# Fitting a nanobody to a bacterial four-helix bundle protein

The site on this bacterial four-helix bundle protein mixes greasy side chains with lysines and other polar groups, mostly on helices. A binder has to cover the nonpolar surface while leaving those polar groups either a partner or access to water.

The target sequence: MGTKSFKDLIVWQKAKQLAVLIYKLTESFPKSELYGLTNQMRRAAISISSNIAESYHRFHKKEKQQMLAIAFGSGSELESQIEIAKVLFPGDNFSEAEKLLQEVQKILNNFLTKS

The starting nanobody (VHH): EVQLVESGGGVVQPGGSLRLSCAASGFTFENYDMSWVRQAPGKGPEWVSSILSNVDLTLYADSVKGRFTISRDNSKNTLYLQMNSLRPEDTALYYCARDALFGLFFGRPEIFDHSSQGTLVTVSS

Predicted starting complex, target first:
Amino acid sequence: MGTKSFKDLIVWQKAKQLAVLIYKLTESFPKSELYGLTNQMRRAAISISSNIAESYHRFHKKEKQQMLAIAFGSGSELESQIEIAKVLFPGDNFSEAEKLLQEVQKILNNFLTKS
Amino acid sequence: EVQLVESGGGVVQPGGSLRLSCAASGFTFENYDMSWVRQAPGKGPEWVSSILSNVDLTLYADSVKGRFTISRDNSKNTLYLQMNSLRPEDTALYYCARDALFGLFFGRPEIFDHSSQGTLVTVSS
């Protein structure tokens, strides 16, 4: 019997995939964006997976909900940033990131609306 | 009081199809996320698919994505799994389960609070 962990959560696995994909996509952004849009998108993506992982270890439902709400908010921030990136860098393909983000946001929304 | 009764298992050739049904009673079916789980001989339980209750989202294990389709009919309190393009490695006892944790913890069979007894699916080459 293996150790139970946030790593077994499908929503976390998808958020991790999303974060890795955002790092890869933003590698092609101009260096002038390193401390601008690149940094902001990477931070938002990491925040999603990090808050999901931390919520796993909270004992109280209200604390879990608060952390998952932060993850959901970071997902909305990333969605907005992707829309800006699509205009600025029309040669890049964001569709896989958008699909992953939508799946993560739906899972988070399902939990948050049932609480 | 909570009851989940599945049906539709059987023996099929590789490439064939089966449709499993799971009749639910004793709870407000439409309010619960529902899942299919399988257990192959000599192995532990493996999550197959889930359908969420509050949002339009179905989720699949990578091993079945594109071949299996989960659905539900809330008016009949029934959960379905359409299995297409079946392979010998799909041979397992299949059972349905009610998800207690609001859809965040899919992929972990031990978080289900009630499950059915199972229906055997055998894909013989």

All structures and outcomes here come from computation, not measurement. Each round ranks a variant against the parent, meaning the best design so far. Numbering runs sequentially along each chain, not by an antibody scheme, and residues are the binder's unless I assign them to the target.

## CDR1 and CDR2 around the target's Asn110

Round 1 is L52E, and the predicted change in binding is a decrease. Leu52 rests against the target's Asn110, whereas the glutamate variant cannot be placed reliably. Putting a charge in a packed position probably costs more in lost hydration than it returns.

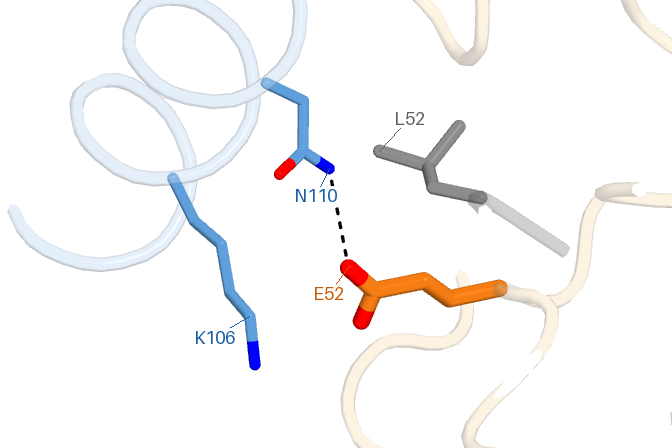
L52E beside target Lys106 and Asn110, with the old side chain gray, the new one orange and target residues blue. The close-ups each come from a single predicted structure, whose polar contacts are dashed; the text follows the consensus of the predictions, so the two can differ.

With S53H and L104M in round 2, the modelled complex appears less stable than the parent's. Ser53 hydrogen-bonds to the target's Lys114, and Leu104 grazes the target's Leu9. The variant has no dependable pose, so I can't say which mutation is responsible.

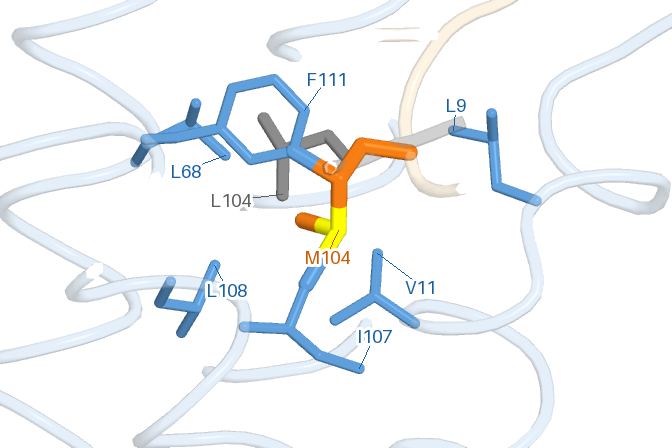
L104M among target Leu9, Val11, Leu68 and Phe111.

Introducing D33S in round 3 leaves predicted affinity about unchanged, and the parent stays. Asp33 makes a hydrogen bond to the target's Asn110 and a salt bridge to its Lys114. Serine cannot keep that charge pair and its placement is uncertain, so the contacts don't explain the tie.

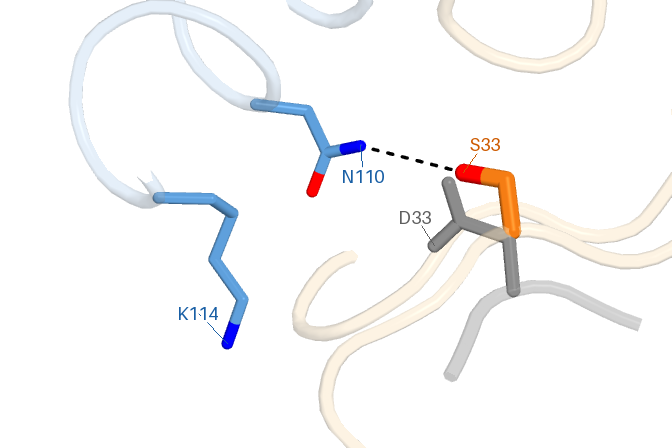
D33S next to target Asn110 and Lys114.

Honestly, L52R in round 4 looks like a step backward in the prediction. Leucine's packing against the target's Asn110 again gives way to an unsettled pose. Since both charges do worse here, the position probably prefers a compact, neutral side chain.

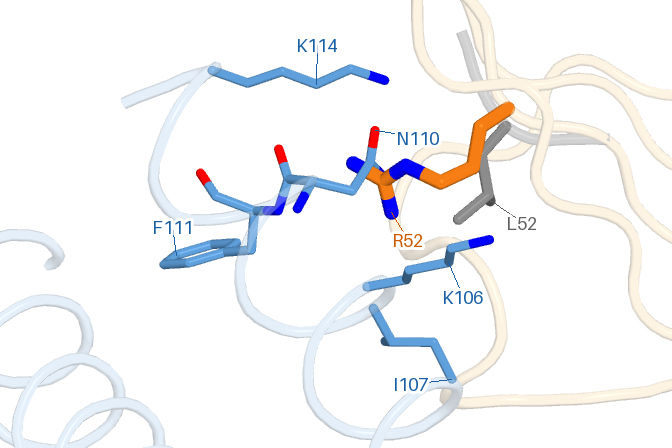
L52R laid onto the parent's pose, near target Ile107, Asn110 and Phe111.

## CDR3 near the target's Phe111

For F102G in round 5, predicted binding goes up, and this variant becomes the parent. Phe102 lies against the target's Phe111 and Lys114, while glycine only brushes its Ile107 and Asn110. Lost packing doesn't explain a gain. My guess is that the ring crowds the site, or that glycine allows a backbone shape that seats the loop better.

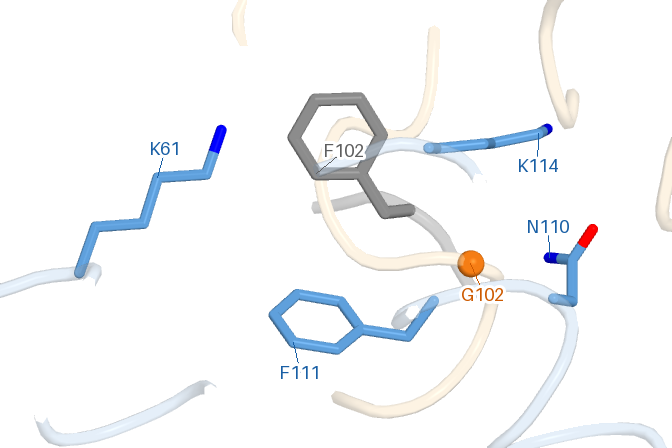
F102G with target Lys61, Asn110, Phe111 and Lys114.

Carrying L104F and R108D in round 6, the complex is predicted to be about as stable as before, so neither is kept. Leu104 contacts the target's Phe111, and phenylalanine also reaches its Leu9, Val11, Ile52 and Leu68. Asp108 removes a positive charge near the target's Lys4 but gives up arginine's packing there. A gain and a loss may be cancelling.

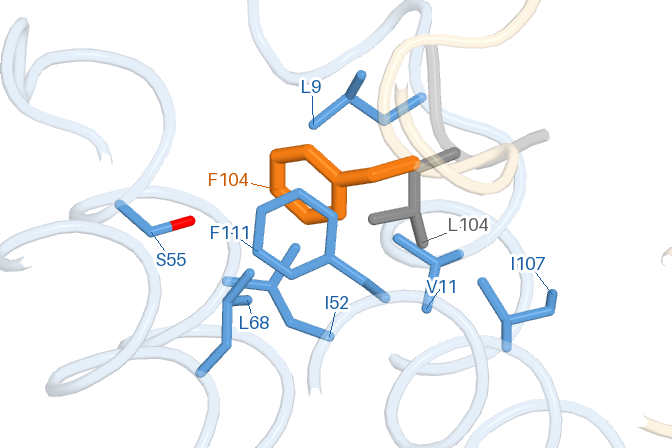
L104F among target Leu9, Val11, Ile52, Leu68 and Phe111.

Introducing V55I and G102L in round 7 sharply lowers predicted affinity. In the parent, Val55 leans on the target's Lys106 and Gly102 makes only glancing contact, but the variant finds no convincing placement. Renewed crowding at 102 would fit round 5, though the larger residue at 55 could contribute.

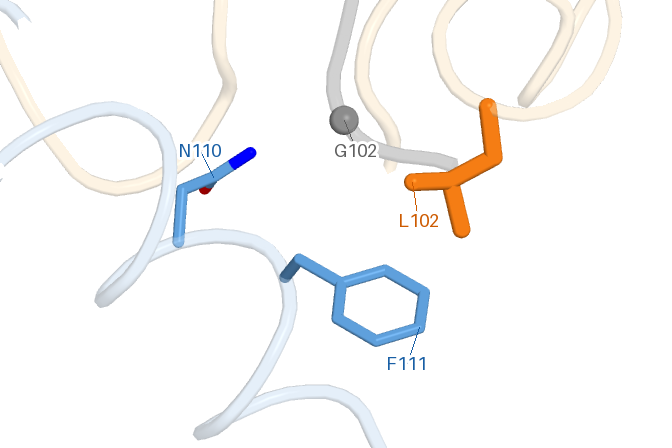
G102L laid onto the parent's pose, beside target Asn110 and Phe111.

## The CDR2 turn and the target's C-terminal end

N54S, in round 8, looks like a wash in the model and is not kept. Asn54 hydrogen-bonds to the target's Thr113 and sits against its Lys114. Serine loses both contacts but retains the backbone hydrogen bond with the target's Asn110, suggesting that the side-chain amide adds little.

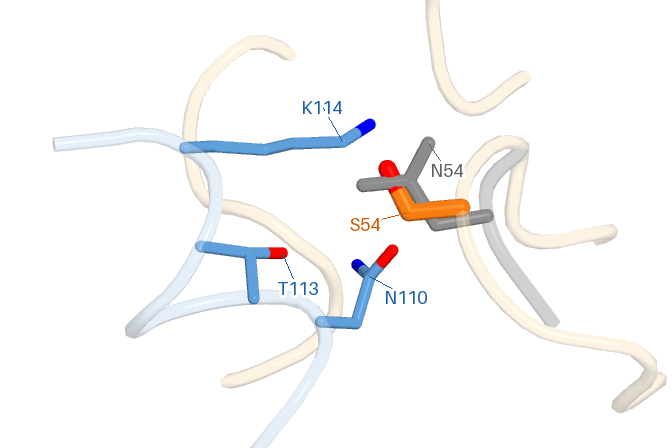
N54S beside target Asn110, Thr113 and Lys114.

For S53Q in round 9, predicted binding shows essentially no change, and the parent stays. Serine's hydrogen bond to the target's Lys114 disappears, glutamine finds no lasting partner, and Asn54 loses its bond to the target's Thr113. Such bonds may be worth little because water can replace them.

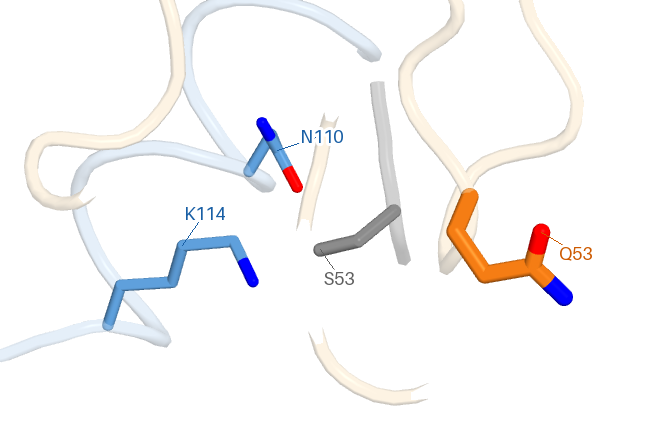
S53Q near target Asn110 and Lys114.

With N54T and L101M in round 10, the modelled complex appears as stable as the parent's, so neither carries forward. Thr54 keeps the backbone bond and the packing on the target's Lys114, while trading a hydrogen bond to the target's Thr113 for one to its Asn110. Leu101 only skims the target's Phe111, whereas methionine lies against its Lys64. Position 54 seems to accept several small polar residues.

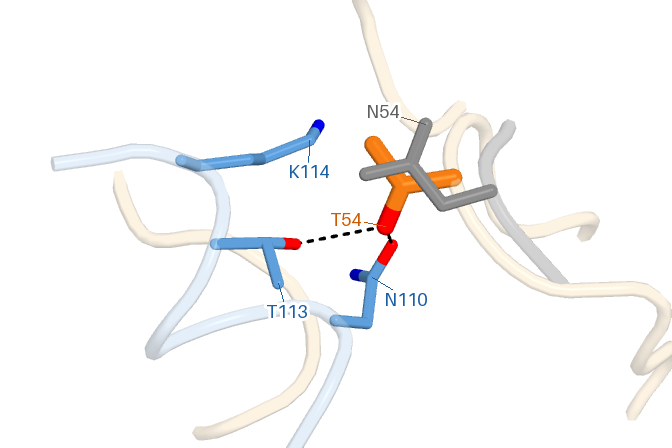
N54T with target Asn110, Thr113 and Lys114.

## CDR3 and the surrounding binding face

Introducing G103P and L104D in round 11 greatly reduces predicted affinity. Gly103 has no persistent contact, Leu104 packs against the target's Phe111, and the variant's pose is unresolved. Aspartate is a poor match for that greasy neighborhood and proline restricts the backbone, so either could be the cause.

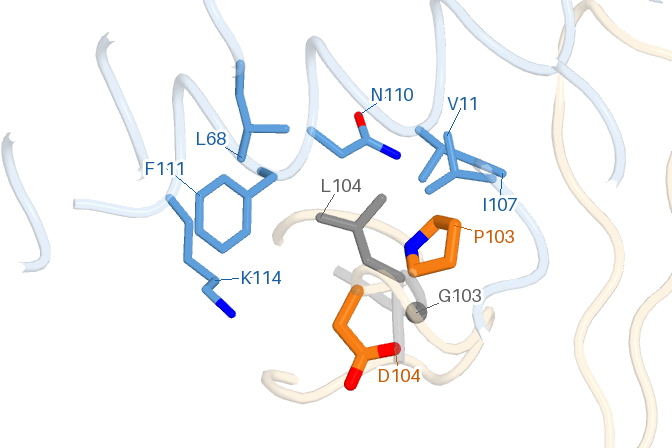
G103P and L104D near target Val11, Leu68, Ile107 and Phe111.

The F106I and E110D mutant of round 12 looks like a large predicted improvement and becomes the parent. Like the phenylalanine before it, Ile106 packs against the target's Ile10, but now their backbones also share a hydrogen bond. Glu110 has no steady partner, while the shorter Asp110 forms a salt bridge with the target's Lys4. Asn54 also gains packing against the target's Asn110. This round alone can't divide the credit.

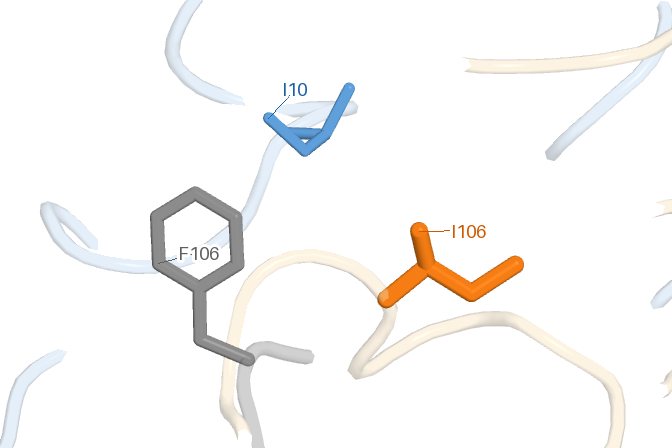
F106I beside target Ile10, with the old binder laid onto the new pose.

For Y32D and L59I in round 13, predicted binding goes down. Either residue at 32 hardly reaches the target's Lys114. Leu59 spans the target's Ile10 and Ile107, but isoleucine holds only the latter. Asn54 also loses its packing on the target's Asn110, and Asp56 its backbone bond to the target's Lys106. Altered branching at 59 is a plausible cause, though it isn't isolated.

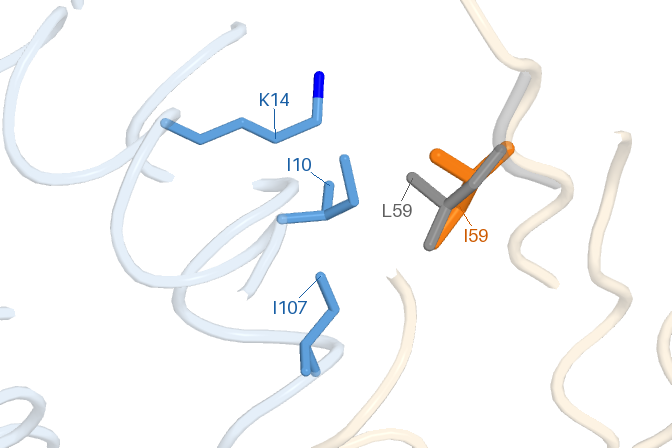
L59I with target Ile10, Lys14 and Ile107.

Carrying L59F in round 14, the modelled complex appears far less stable. Leucine's bridge between the target's Ile10 and Ile107 gives way to a pose that can't be trusted. Together with round 13, this suggests that being hydrophobic is not enough and leucine's shape matters.

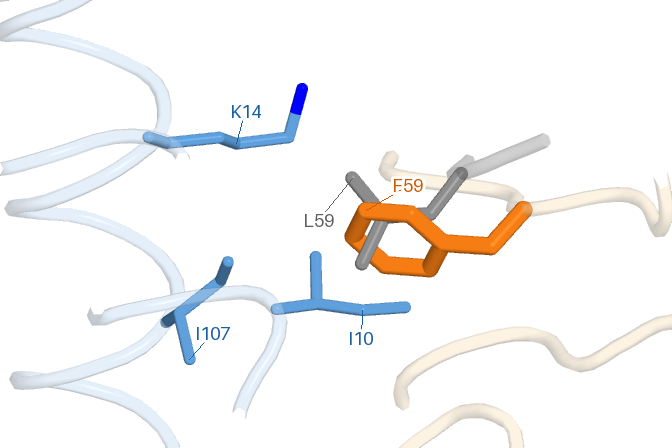
L59F near target Ile10, Lys14 and Ile107.

Introducing I106F and R108D in round 15 cuts predicted affinity steeply. Phe106 keeps the backbone bond with the target's Ile10 but loses the packing. In this parent, Arg108 lies along the target's Asp8 and Leu9 and hydrogen-bonds to its Tyr56, whereas aspartate makes only faint contacts. Asn54's packing on the target's Asn110 goes too. These losses apparently outweigh any relief of repulsion from the target's Lys4. R108D is also part of the tie in round 6, but there arginine has less to lose and the accompanying mutation differs.

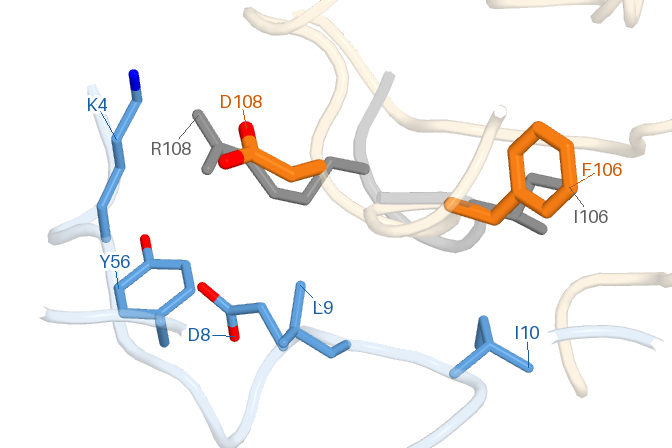
I106F and R108D with target Lys4, Asp8, Leu9, Ile10 and Tyr56.

Honestly, G102E with D110L in round 16 looks like a big step backward in the prediction. Glu102 gains a salt bridge to the target's Lys61 but loses the backbone hydrogen bond that Gly102 now makes with the target's Asn110. Leu110 gives up the salt bridge to the target's Lys4, and both Leu59 and Ile106 come off its Ile10. One new charge pair seems unable to pay for so much disruption.

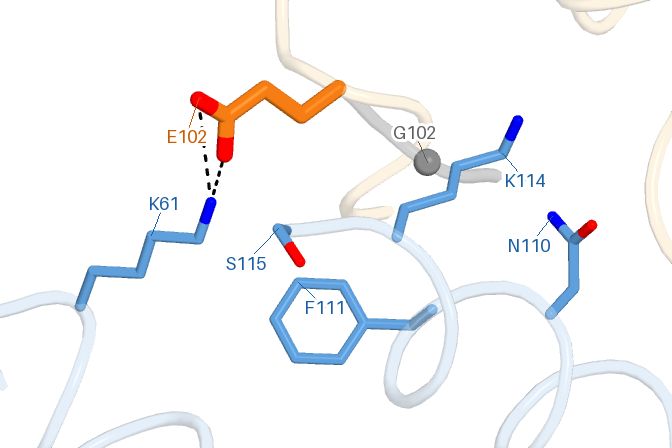
G102E among target Lys61, Asn110, Phe111 and Lys114.

For F105Y and I106T in round 17, the computed effect on binding is a decrease. Tyr105 keeps phenylalanine's packing on the target's Leu9 and Tyr56 and adds a hydrogen bond to its Lys64. Thr106, however, loses both the backbone bond and firm contact with the target's Ile10, which Leu59 also leaves. I suspect the smaller, more polar threonine covers that surface poorly, but the mutations aren't tested separately.

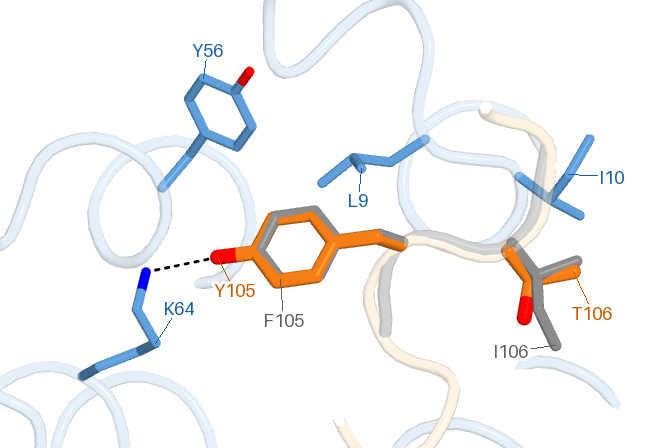
F105Y and I106T near target Leu9, Ile10, Tyr56 and Lys64.

With D110E in round 18, the predicted complex appears less stable than the parent's. The salt bridge to the target's Lys4 fades to a light touch, and Leu59 loses contact with the target's Ile10. This reversal isolates one mutation from round 12 and shows that Asp110 contributes. The charge is the same, so side-chain length probably makes the difference.

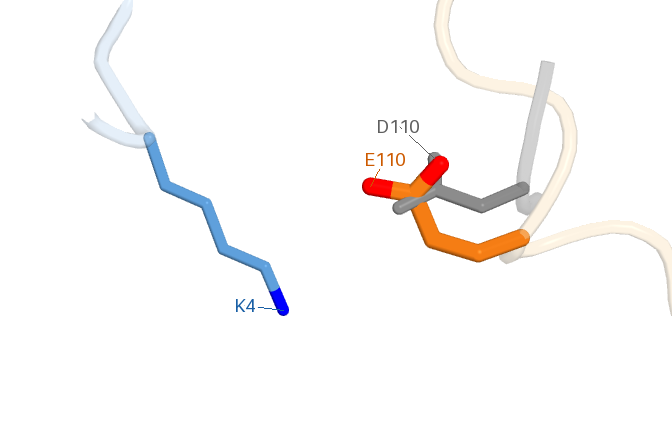
D110E beside target Lys4.

Introducing E30S and L101F in round 19 raises predicted affinity, and both are kept. Neither residue at 30 has a sustained target contact, and Phe101, like leucine, only grazes the target's Phe111. The contacts don't explain this gain or say which mutation supplies it.

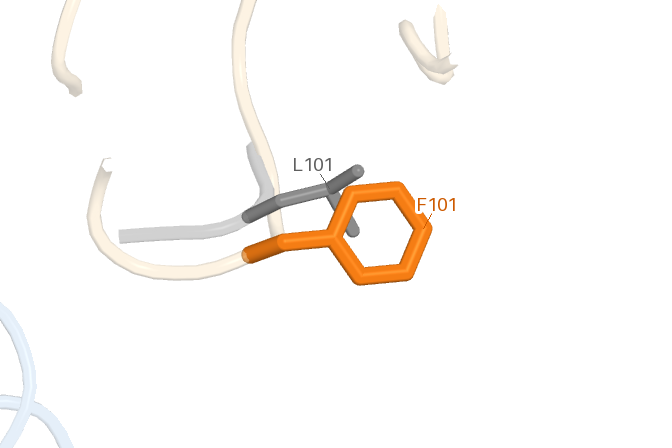
L101F, with no target residue close enough to be drawn.

## The interface as a whole

The best design is the round 19 variant, carrying E30S, L101F, F102G, F106I and E110D. It ranks far above the start, and its predicted interface is confident.

Its sequence: EVQLVESGGGVVQPGGSLRLSCAASGFTFSNYDMSWVRQAPGKGPEWVSSILSNVDLTLYADSVKGRFTISRDNSKNTLYLQMNSLRPEDTALYYCARDAFGGLFIGRPDIFDHSSQGTLVTVSS

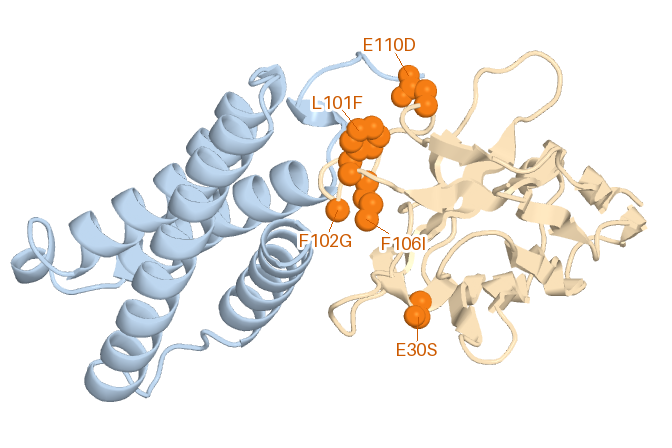
The whole final complex, with the target pale blue, the binder pale orange and side chains that differ from the start as orange spheres.

So what does this target want? The predictions favor well-fitted aliphatic side chains around its Ile10 and Ile107, supplied by Leu59 and Ile106 with support from Trp47 and Leu57. Beside the target's Asn110, they favor neutral Leu52 and a glycine at 102, whose backbone hydrogen-bonds to the target's Asn110 and Phe111. Leu104 and Phe105 cover the neighboring hydrophobic surface, Arg108 reaches the target's Tyr56, and the short acid Asp110 pairs with its Lys4. The polar contacts from 53 and 54 look more negotiable, as, less certainly, do those from 33.

The predictions disfavor a charge at 52, an aromatic ring at 59 and a longer acid at 110. On the weaker evidence of paired mutations, they also disfavor renewed bulk at 102, proline at 103, aspartate at 104, and threonine or phenylalanine at 106. They favor keeping the target's Ile10 covered over gaining an extra hydrogen bond or salt bridge elsewhere.